# Reading a nanobody interface with a NifU-family protein

The target is a NifU-family SUF system FeS assembly protein from Chloroflexota.

Target sequence: MYDFYRENILDHGMNPRNRGILDPADMDYEAHNPLCGDRLRLTLRLDEDRHIKELAWDGEGCAISQASASMLGEMIIGKSMEEVRQIDKQVIFDLIGIPLSMNRVKCALLSLKVLTVALYGLGEWEKREQADEDA

Starting nanobody, numbered sequentially: QVQLQESGGGLVQPGGSLRLSCAASGLISNASSMSWYRQAPGKERELVATTYTRANINQYADSVKGRFTISRDNAKNTVSLQMNSLKPEDTAVYYCNLRRWTGYTYDEYWGQGTQVTVSS

The two are predicted to dock like this:
């Protein structure tokens, strides 16, 4: 059975897009997933109209967290901060496209956490987390 | 169940344009993504373009960037692919695909395909 999504995850793992660190950067944030030890750092440059001009990410972790970072990064270059704000966890799940266990969900979401905090602050991420728990 | 039906394929000269359409029997607003794939004879099926319903974000294969545009019309329950500046290497059967999140897994639906032939 052909499974494009599993092959896409492997491709992003073997050929990560935008792997690196920008210096200088407008935004620079690193987060960890203490449950699995994943670590992800994201550096960004914005243009004058607050669109994402460049980004780079680096880190250590499982194939799901690495592929998620690579896919998300590739998708958001050129987007406005307002467009990026609309990206929620469901978008990440859609990108990954395969079933995930509960532990793998945390791996997949590390990229979105780092991005959300880098652009909008820790309070924004905490607000989104509280809304999910209350639902 | 979702049933998908492609239309708009045909024969076109290099440099020409075609617009493919995919009609769905169920609501596409619940889809996680809708995509166009293509398969040339003797080759593996490849992704051409995807639209993500929730964020209205589109992705394209490198080979079609700048030439192809995916769009959807939720009211008509359709997704379309505008193909400009067509090349002989775009010749393939084009398939519509829909994925819908069901928790920790996806339902996936495919159309029957529509032939696109780019030839002088």
């Amino acid at each position: 059975m052909y499974d494009f999504y599993r092959e896409n995850i492997l491709d992003h793992g073997m050929n990560p897009r935008n792997r690196g660190i920008l210096d200088p950067a407008d935004m620079d944030y690193e987060a960890h997933n203490p449950l699995c030890g994943d670590r992800l750092r994201l550096t960004l440059r914005l243009d004058e109209d607050r669109h994402i001009k460049e980004l780079a990410w680096d880190g250590e972790g499982c194939a799901i967290s690495q592929a998620s970072a690579s896919m998300l990064g590739e998708m958001i270059i050129g987007k406005s901060m307002e467009e990026v704000r609309q990206i929620d966890k469901q978008v990440i799940f859609d990108l990954i496209g395969i079933p995930l266990s509960m532990n793998r969900v945390k791996c997949a979401l590390l990229s979105l956490k780092v991005l959300t905090v880098a652009l909008y602050g820790l309070g924004e991420w905490e607000k989104r987390e509280q809304a999910d728990e209350d639902a | 169940q979702v049933q998908l039906q492609e239309s708009g394929g045909g024969l076109v000269q290099p440099g020409g344009s075609l617009r493919l359409s995919c009609a769905a029997s169920g609501l596409i607003s619940n889809a996680s993504s809708m995509s166009w794939y293509r398969q040339a004879p003797g080759k593996e099926r490849e992704l051409v373009a995807t639209t993500y319903t929730r964020a209205n974000i589109n992705q394209y294969a490198d080979s079609v960037k700048g030439r192809f545009t995916i769009s959807r019309d939720n009211a008509k329950n359709t997704v379309s692919l505008q193909m400009n500046s067509l090349k002989p290497e775009d010749t393939a059967v084009y398939y519509c695909n829909l994925r819908r999140w069901t928790g920790y897994t996806y339902d996936e639906y495919w159309g029957q395909g529509t032939q696109v032939t780019v030839s002088s």

All structures and outcomes here are model predictions rather than laboratory measurements.

## The loops around target Asp94 and Met75

Problem: True or false: S32A/T105S would boost the binder's affinity.

Solution: False; predicted affinity stays about level. Binder Ala32 gives up serine's hydrogen bond to target Asp94, and binder Ser105 only grazes target Pro99, where threonine rested. Neither contact seems essential. The starting design stays.

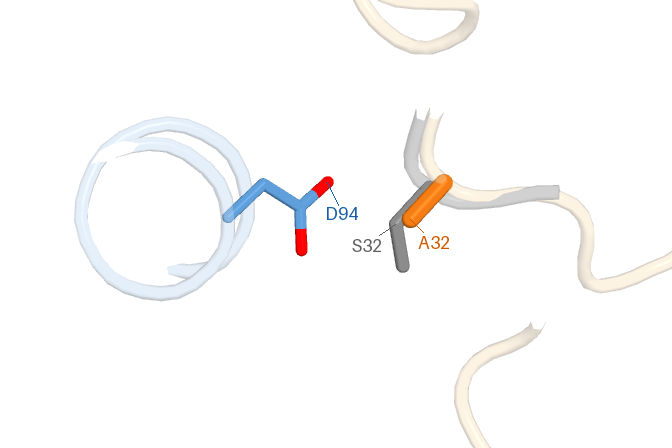
S32A beside target Asp94, with the old side chain gray, the new one orange and target residues blue. Only one of the repeated predictions is pictured each time, with dashes for its possible hydrogen bonds; only those that persist from model to model count as bonds in the text.

Problem: Does S32R render the binder less effective?

Solution: Yes, much less effective in the model. Binder Ser32 sat against target Asp94; with arginine, no reliable pose emerges. Despite its complementary charge, arginine is probably too bulky here.

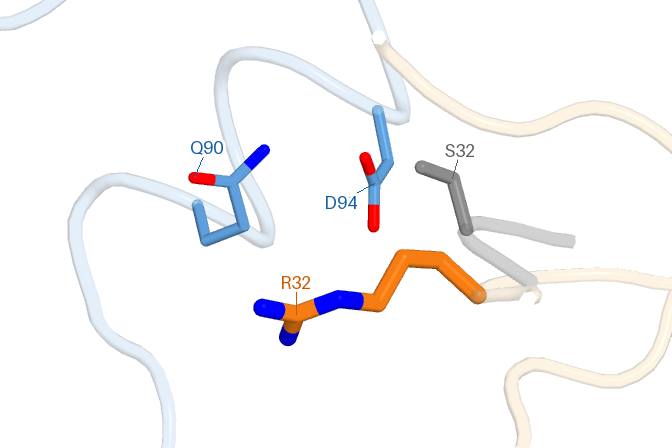
S32R laid onto the earlier pose, near target Gln90 and Asp94.

Problem: Statement: I57Y/Q59N would impair recognition of the target. True?

Solution: Not true; predicted recognition improves greatly, making this the best design so far. Binder Ile57 lay against target Met75 and Ile87, whereas Tyr57 spans Met75 and Leu95. Binder Asn59 loses glutamine's faint touch on target Leu95, and the binder's Asn56 backbone gains a hydrogen bond to target Lys79. The ring plausibly covers this hydrophobic patch better, though either substitution may contribute.

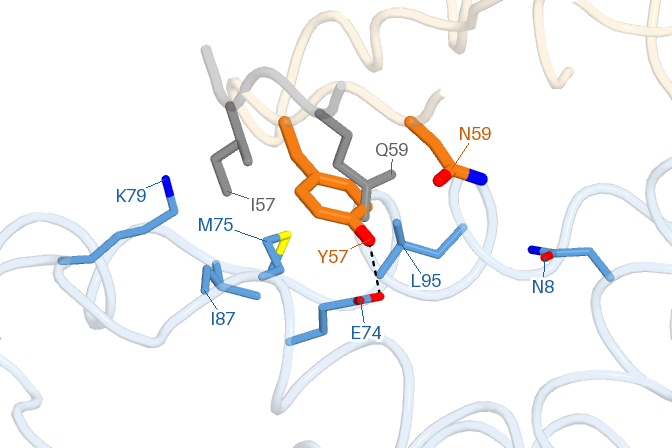
I57Y/Q59N with target Met75, Lys79, Ile87 and Leu95.

Problem: With R54G/Y57L, is binding tightened or loosened?

Solution: Loosened, the model suggests. Binder Gly54 lacks arginine's packing on target Gln90 and salt bridge to Asp94, while binder Leu57 trades target Leu95 for Ile87. The pose shifts, parting binder Ser32 from target Asp94, and new contacts elsewhere apparently cannot compensate.

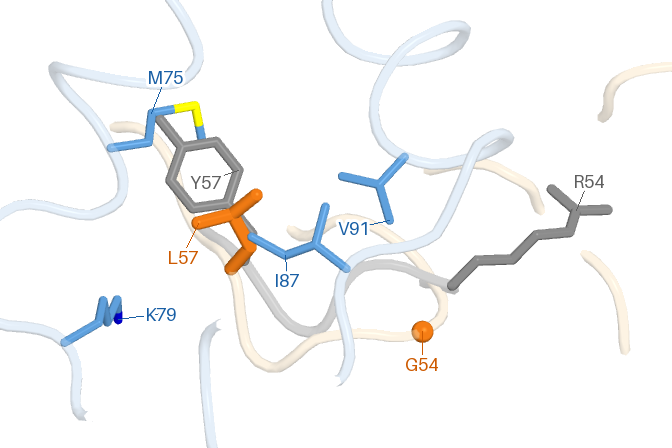
R54G/Y57L with the two models superimposed, near target Met75, Ile87 and Val91.

Problem: What consequence does Y104F have for binding?

Solution: Predicted binding becomes stronger, and Phe104 is carried forward. Binder Tyr104 only brushed target Pro99 and Leu100, and phenylalanine, lacking the hydroxyl, brushes Pro99 alone. These contacts do not explain the gain.

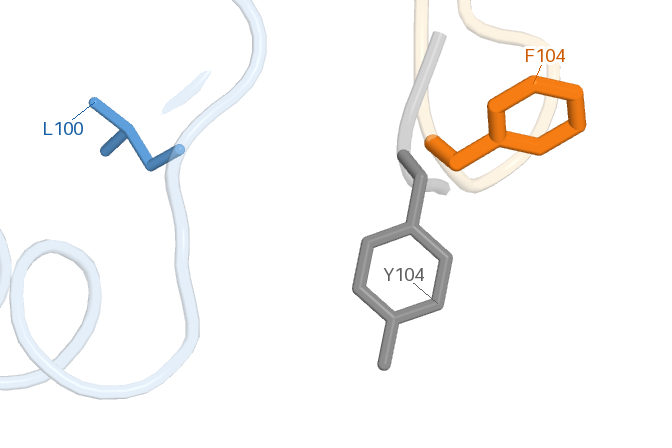
Y104F near target Leu100.

## CDR2 and its neighbouring loops

Problem: True or false: Y52D would boost affinity.

Solution: False; predicted affinity drops sharply. Binder Tyr52 lay across target Asp94 and Leu95, and the variant finds no dependable pose. Aspartate probably both removes hydrophobic cover and repels target Asp94.

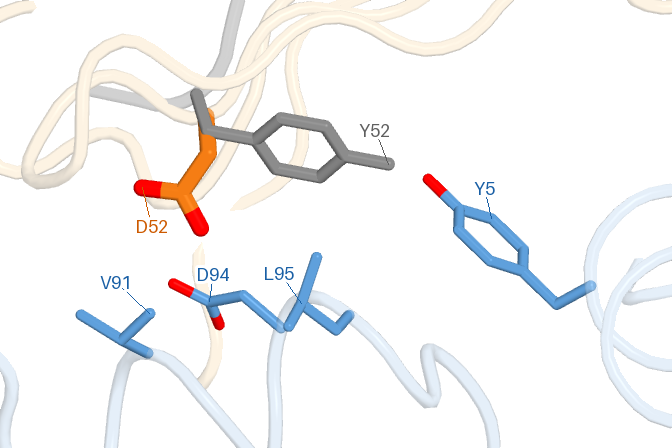
Y52D with target Val91, Asp94 and Leu95.

Problem: Does Y57S/R99Y render the binder less effective?

Solution: Yes, far less effective by prediction, with no settled pose. Serine is likely too small to replace binder Tyr57 on target Met75 and Leu95. Binder Arg99 had hydrogen-bonded to target Tyr5 and the Gly97 backbone, which tyrosine may not manage. Either loss could be responsible.

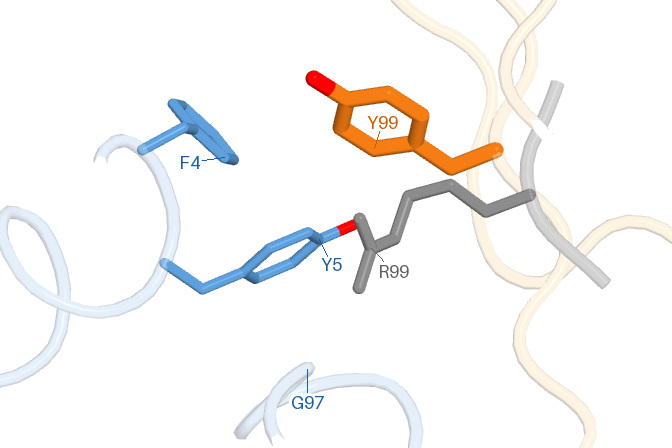
R99Y with target Phe4, Tyr5 and Gly97.

Problem: Statement: S33A/R54H would impair recognition. True?

Solution: True, predicted recognition is impaired. Binder position 33 skims target Tyr5 either way. Binder Arg54, which in the best design so far pairs with target Asp88 and rests on Gln90, gives way to a histidine hydrogen-bonded to target Asp94. Binder Trp101 and Tyr106 lose hydrogen bonds to target Gln90 and Asp94, respectively, despite gains elsewhere. The shorter, mostly neutral histidine may be a poor stand-in.

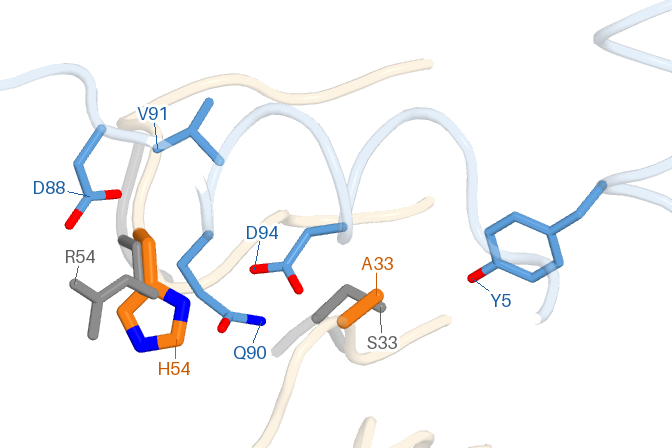
S33A/R54H with target Tyr5, Asp88, Gln90 and Asp94.

## CDR3 and the surface around target Gly97

Problem: With N59K/Y106F, is binding tightened or loosened?

Solution: Tightened, by the look of the model, and both are kept. Binder Asn59 had no lasting contact; lysine lightly touches target Asn8, His12 and Glu74. Binder Tyr106 hydrogen-bonded to target Asp94 and the Phe93 and Asp94 backbones, whereas phenylalanine packs against Asp94, Gly97 and Ile98. Binder Thr105 gains a hydrogen bond to target Tyr2, and binder Glu108 meets target Met1. The hydroxyl appears dispensable, but the credit cannot be divided.

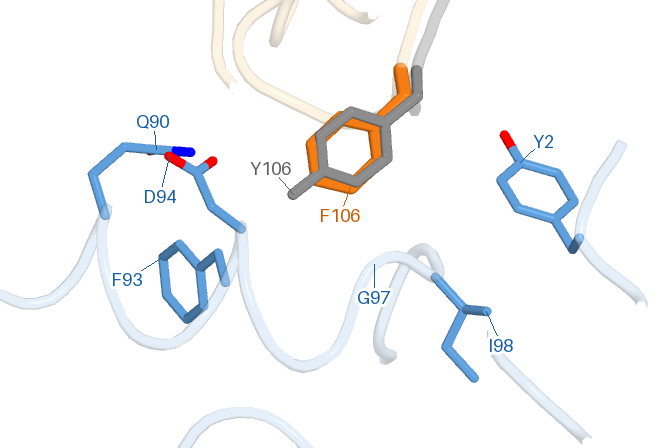
Y106F with target Phe93, Asp94, Gly97 and Ile98.

Problem: What consequence does Y57I/F106L have for binding?

Solution: Predicted binding becomes weaker. Binder Ile57 keeps target Met75 but loses Leu95. Binder Leu106 keeps target Gly97 but exchanges Asp94 and Ile98 for Pro99, and binder Arg54 switches from target Asp88 to Asp94. Branched side chains may cover these surfaces less well than flat rings.

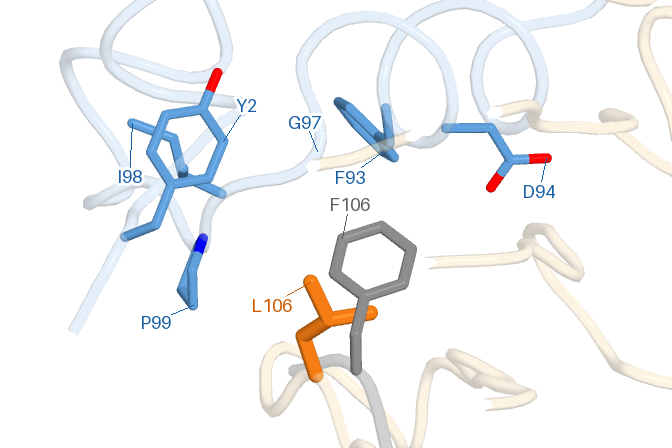
F106L with target Asp94, Gly97, Ile98 and Pro99.

Problem: True or false: S32K would boost affinity.

Solution: False; predicted affinity falls steeply. Lysine replaces binder Ser32's short hydrogen bond to target Asp94, and the model cannot place the variant reliably. As with arginine, size probably outweighs favorable charge.

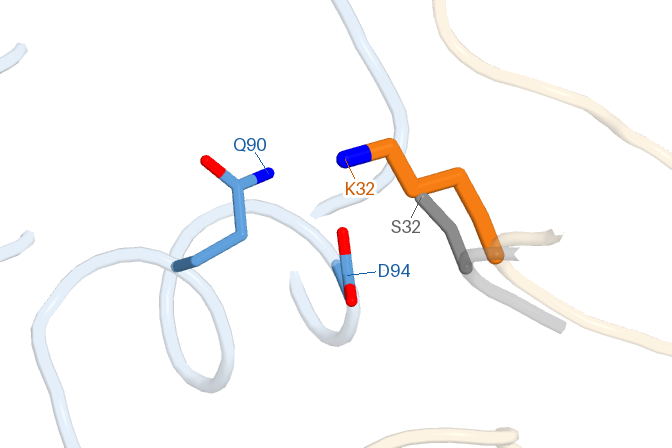
S32K near target Gln90 and Asp94.

Problem: Does S33G/F106I render the binder less effective?

Solution: Yes, it is predicted to be far less effective. Binder Gly33 loses serine's light touch on target Tyr5, and binder Ile106 leaves target Asp94, Gly97 and Ile98 for Pro99. The pose moves, breaking hydrogen bonds from binder Arg99 and Trp101 to target Tyr5 and Gln90. Losing the ring, adding glycine's flexibility, or both may unseat the loops.

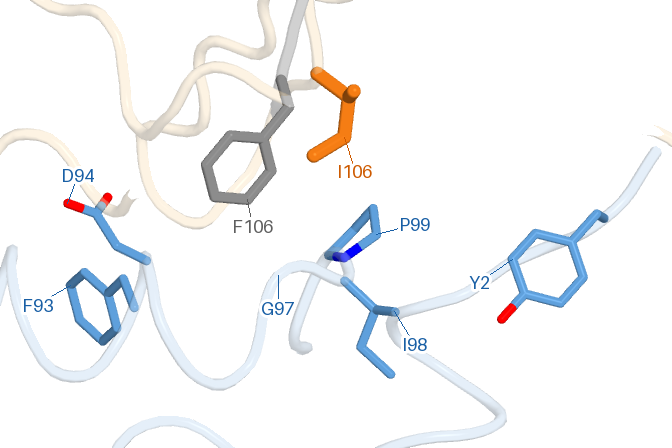
F106I with target Asp94, Gly97, Ile98 and Pro99.

## Across the three binding loops

Problem: Statement: S32N/N56Q would impair recognition. True?

Solution: True, predicted recognition suffers badly, and no trustworthy pose remains. Binder Ser32 had bonded to target Asp94, and binder Asn56 to target Lys79 through its backbone. Glutamine retains that backbone, so crowding by Asn32 is plausible, though unproven.

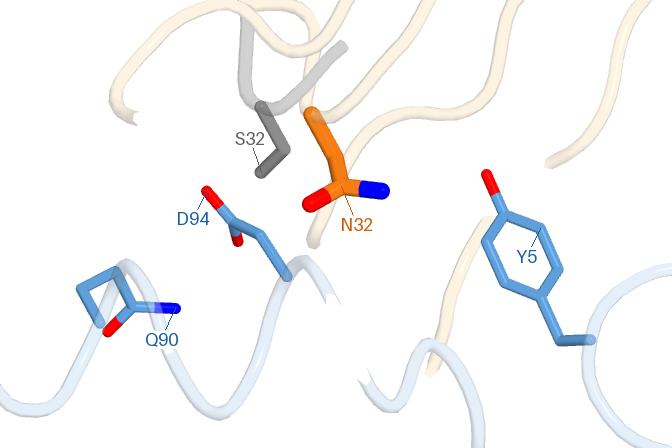
S32N with target Tyr5, Gln90 and Asp94.

Problem: With Y57I/F106N, is binding tightened or loosened?

Solution: Greatly loosened, in the prediction. Binder Ile57 only skims target Met75 and Leu95, and binder Asn106 abandons the ring's contacts, merely grazing target Pro99. The pose shifts. This candidate fares worse than Y57I/F106L, suggesting that a small polar residue suits position 106 even less than leucine.

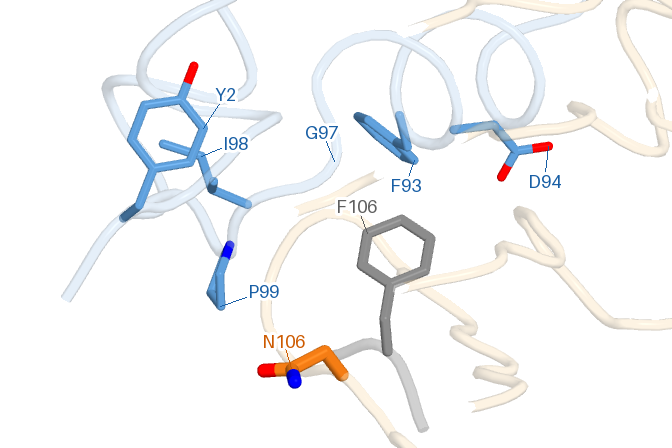
F106N with target Asp94, Gly97, Ile98 and Pro99.

Problem: What consequence does Y52D have in the present best design?

Solution: Predicted binding again becomes much weaker. Binder Tyr52's packing on target Asp94 and Leu95 gives way to an uncertain pose. The gains from N59K/Y106F apparently cannot offset an acid facing an acid.

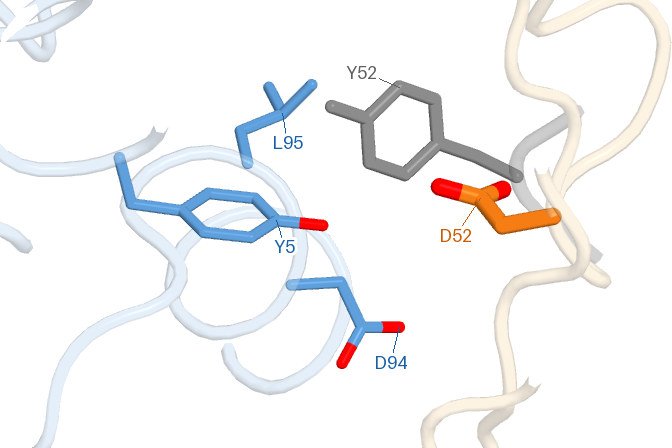
Y52D laid onto the earlier pose, near target Asp94 and Leu95.

Problem: True or false: Y57R/E108P would boost affinity.

Solution: False; predicted affinity plunges, with no credible pose. Arginine brings charge where binder Tyr57 covered target Met75 and Leu95. Proline may distort the loop where binder Glu108 touched target Met1. Either could explain the result.

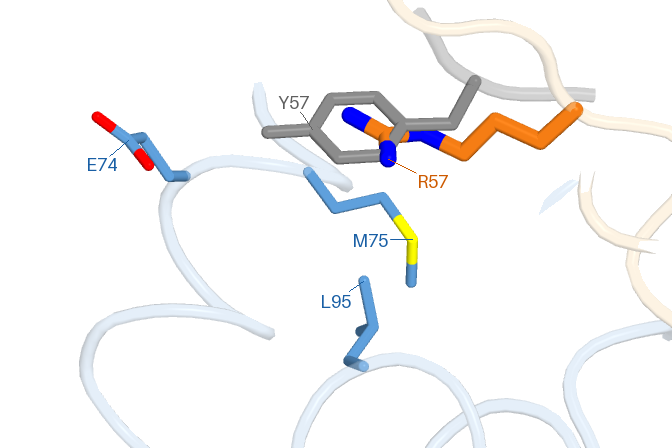
Y57R with target Glu74, Met75 and Leu95.

## What this target wants from a binder

The best design overall carries I57Y/Q59K/Y104F/Y106F. It has a confidently modelled interface and is predicted to bind far better than the start.

Final sequence: QVQLQESGGGLVQPGGSLRLSCAASGLISNASSMSWYRQAPGKERELVATTYTRANYNKYADSVKGRFTISRDNAKNTVSLQMNSLKPEDTAVYYCNLRRWTGFTFDEYWGQGTQVTVSS

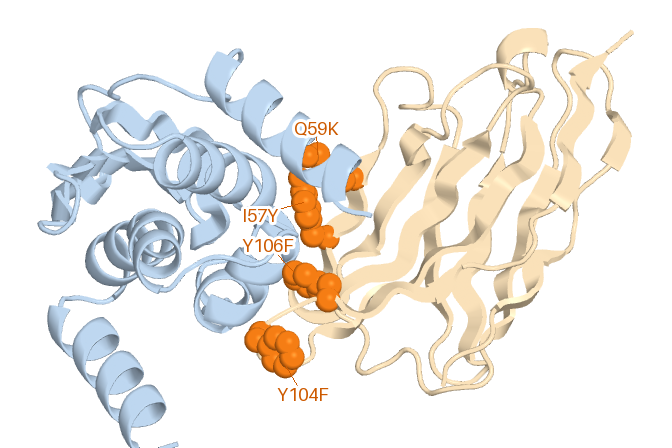
The final complex, target pale blue and binder pale orange, with side chains that differ from the start as orange spheres.

The predictions favor aromatic rings at binder positions 52, 57 and 106: tyrosine over target Asp94 and Leu95, tyrosine over Met75 and Leu95, and phenylalanine against Asp94, Gly97 and Ile98. They also favor a small residue at binder position 32, where serine's hydrogen bond seems optional, and Phe104, for unclear reasons.

Around this core, the preferred design keeps binder Arg54 paired with target Asp88, binder Arg99 bonded to target Tyr5 and Gly97, and binder Trp101 against target Gln90. The binder's Ala55 and Asn56 backbones hold target Lys79.

The predictions disfavor long side chains at binder position 32 and aspartate at 52. Candidates that lose Arg54, Arg99 or the ring at 57 or 106 also fare worse, although each of those losses comes with a second substitution.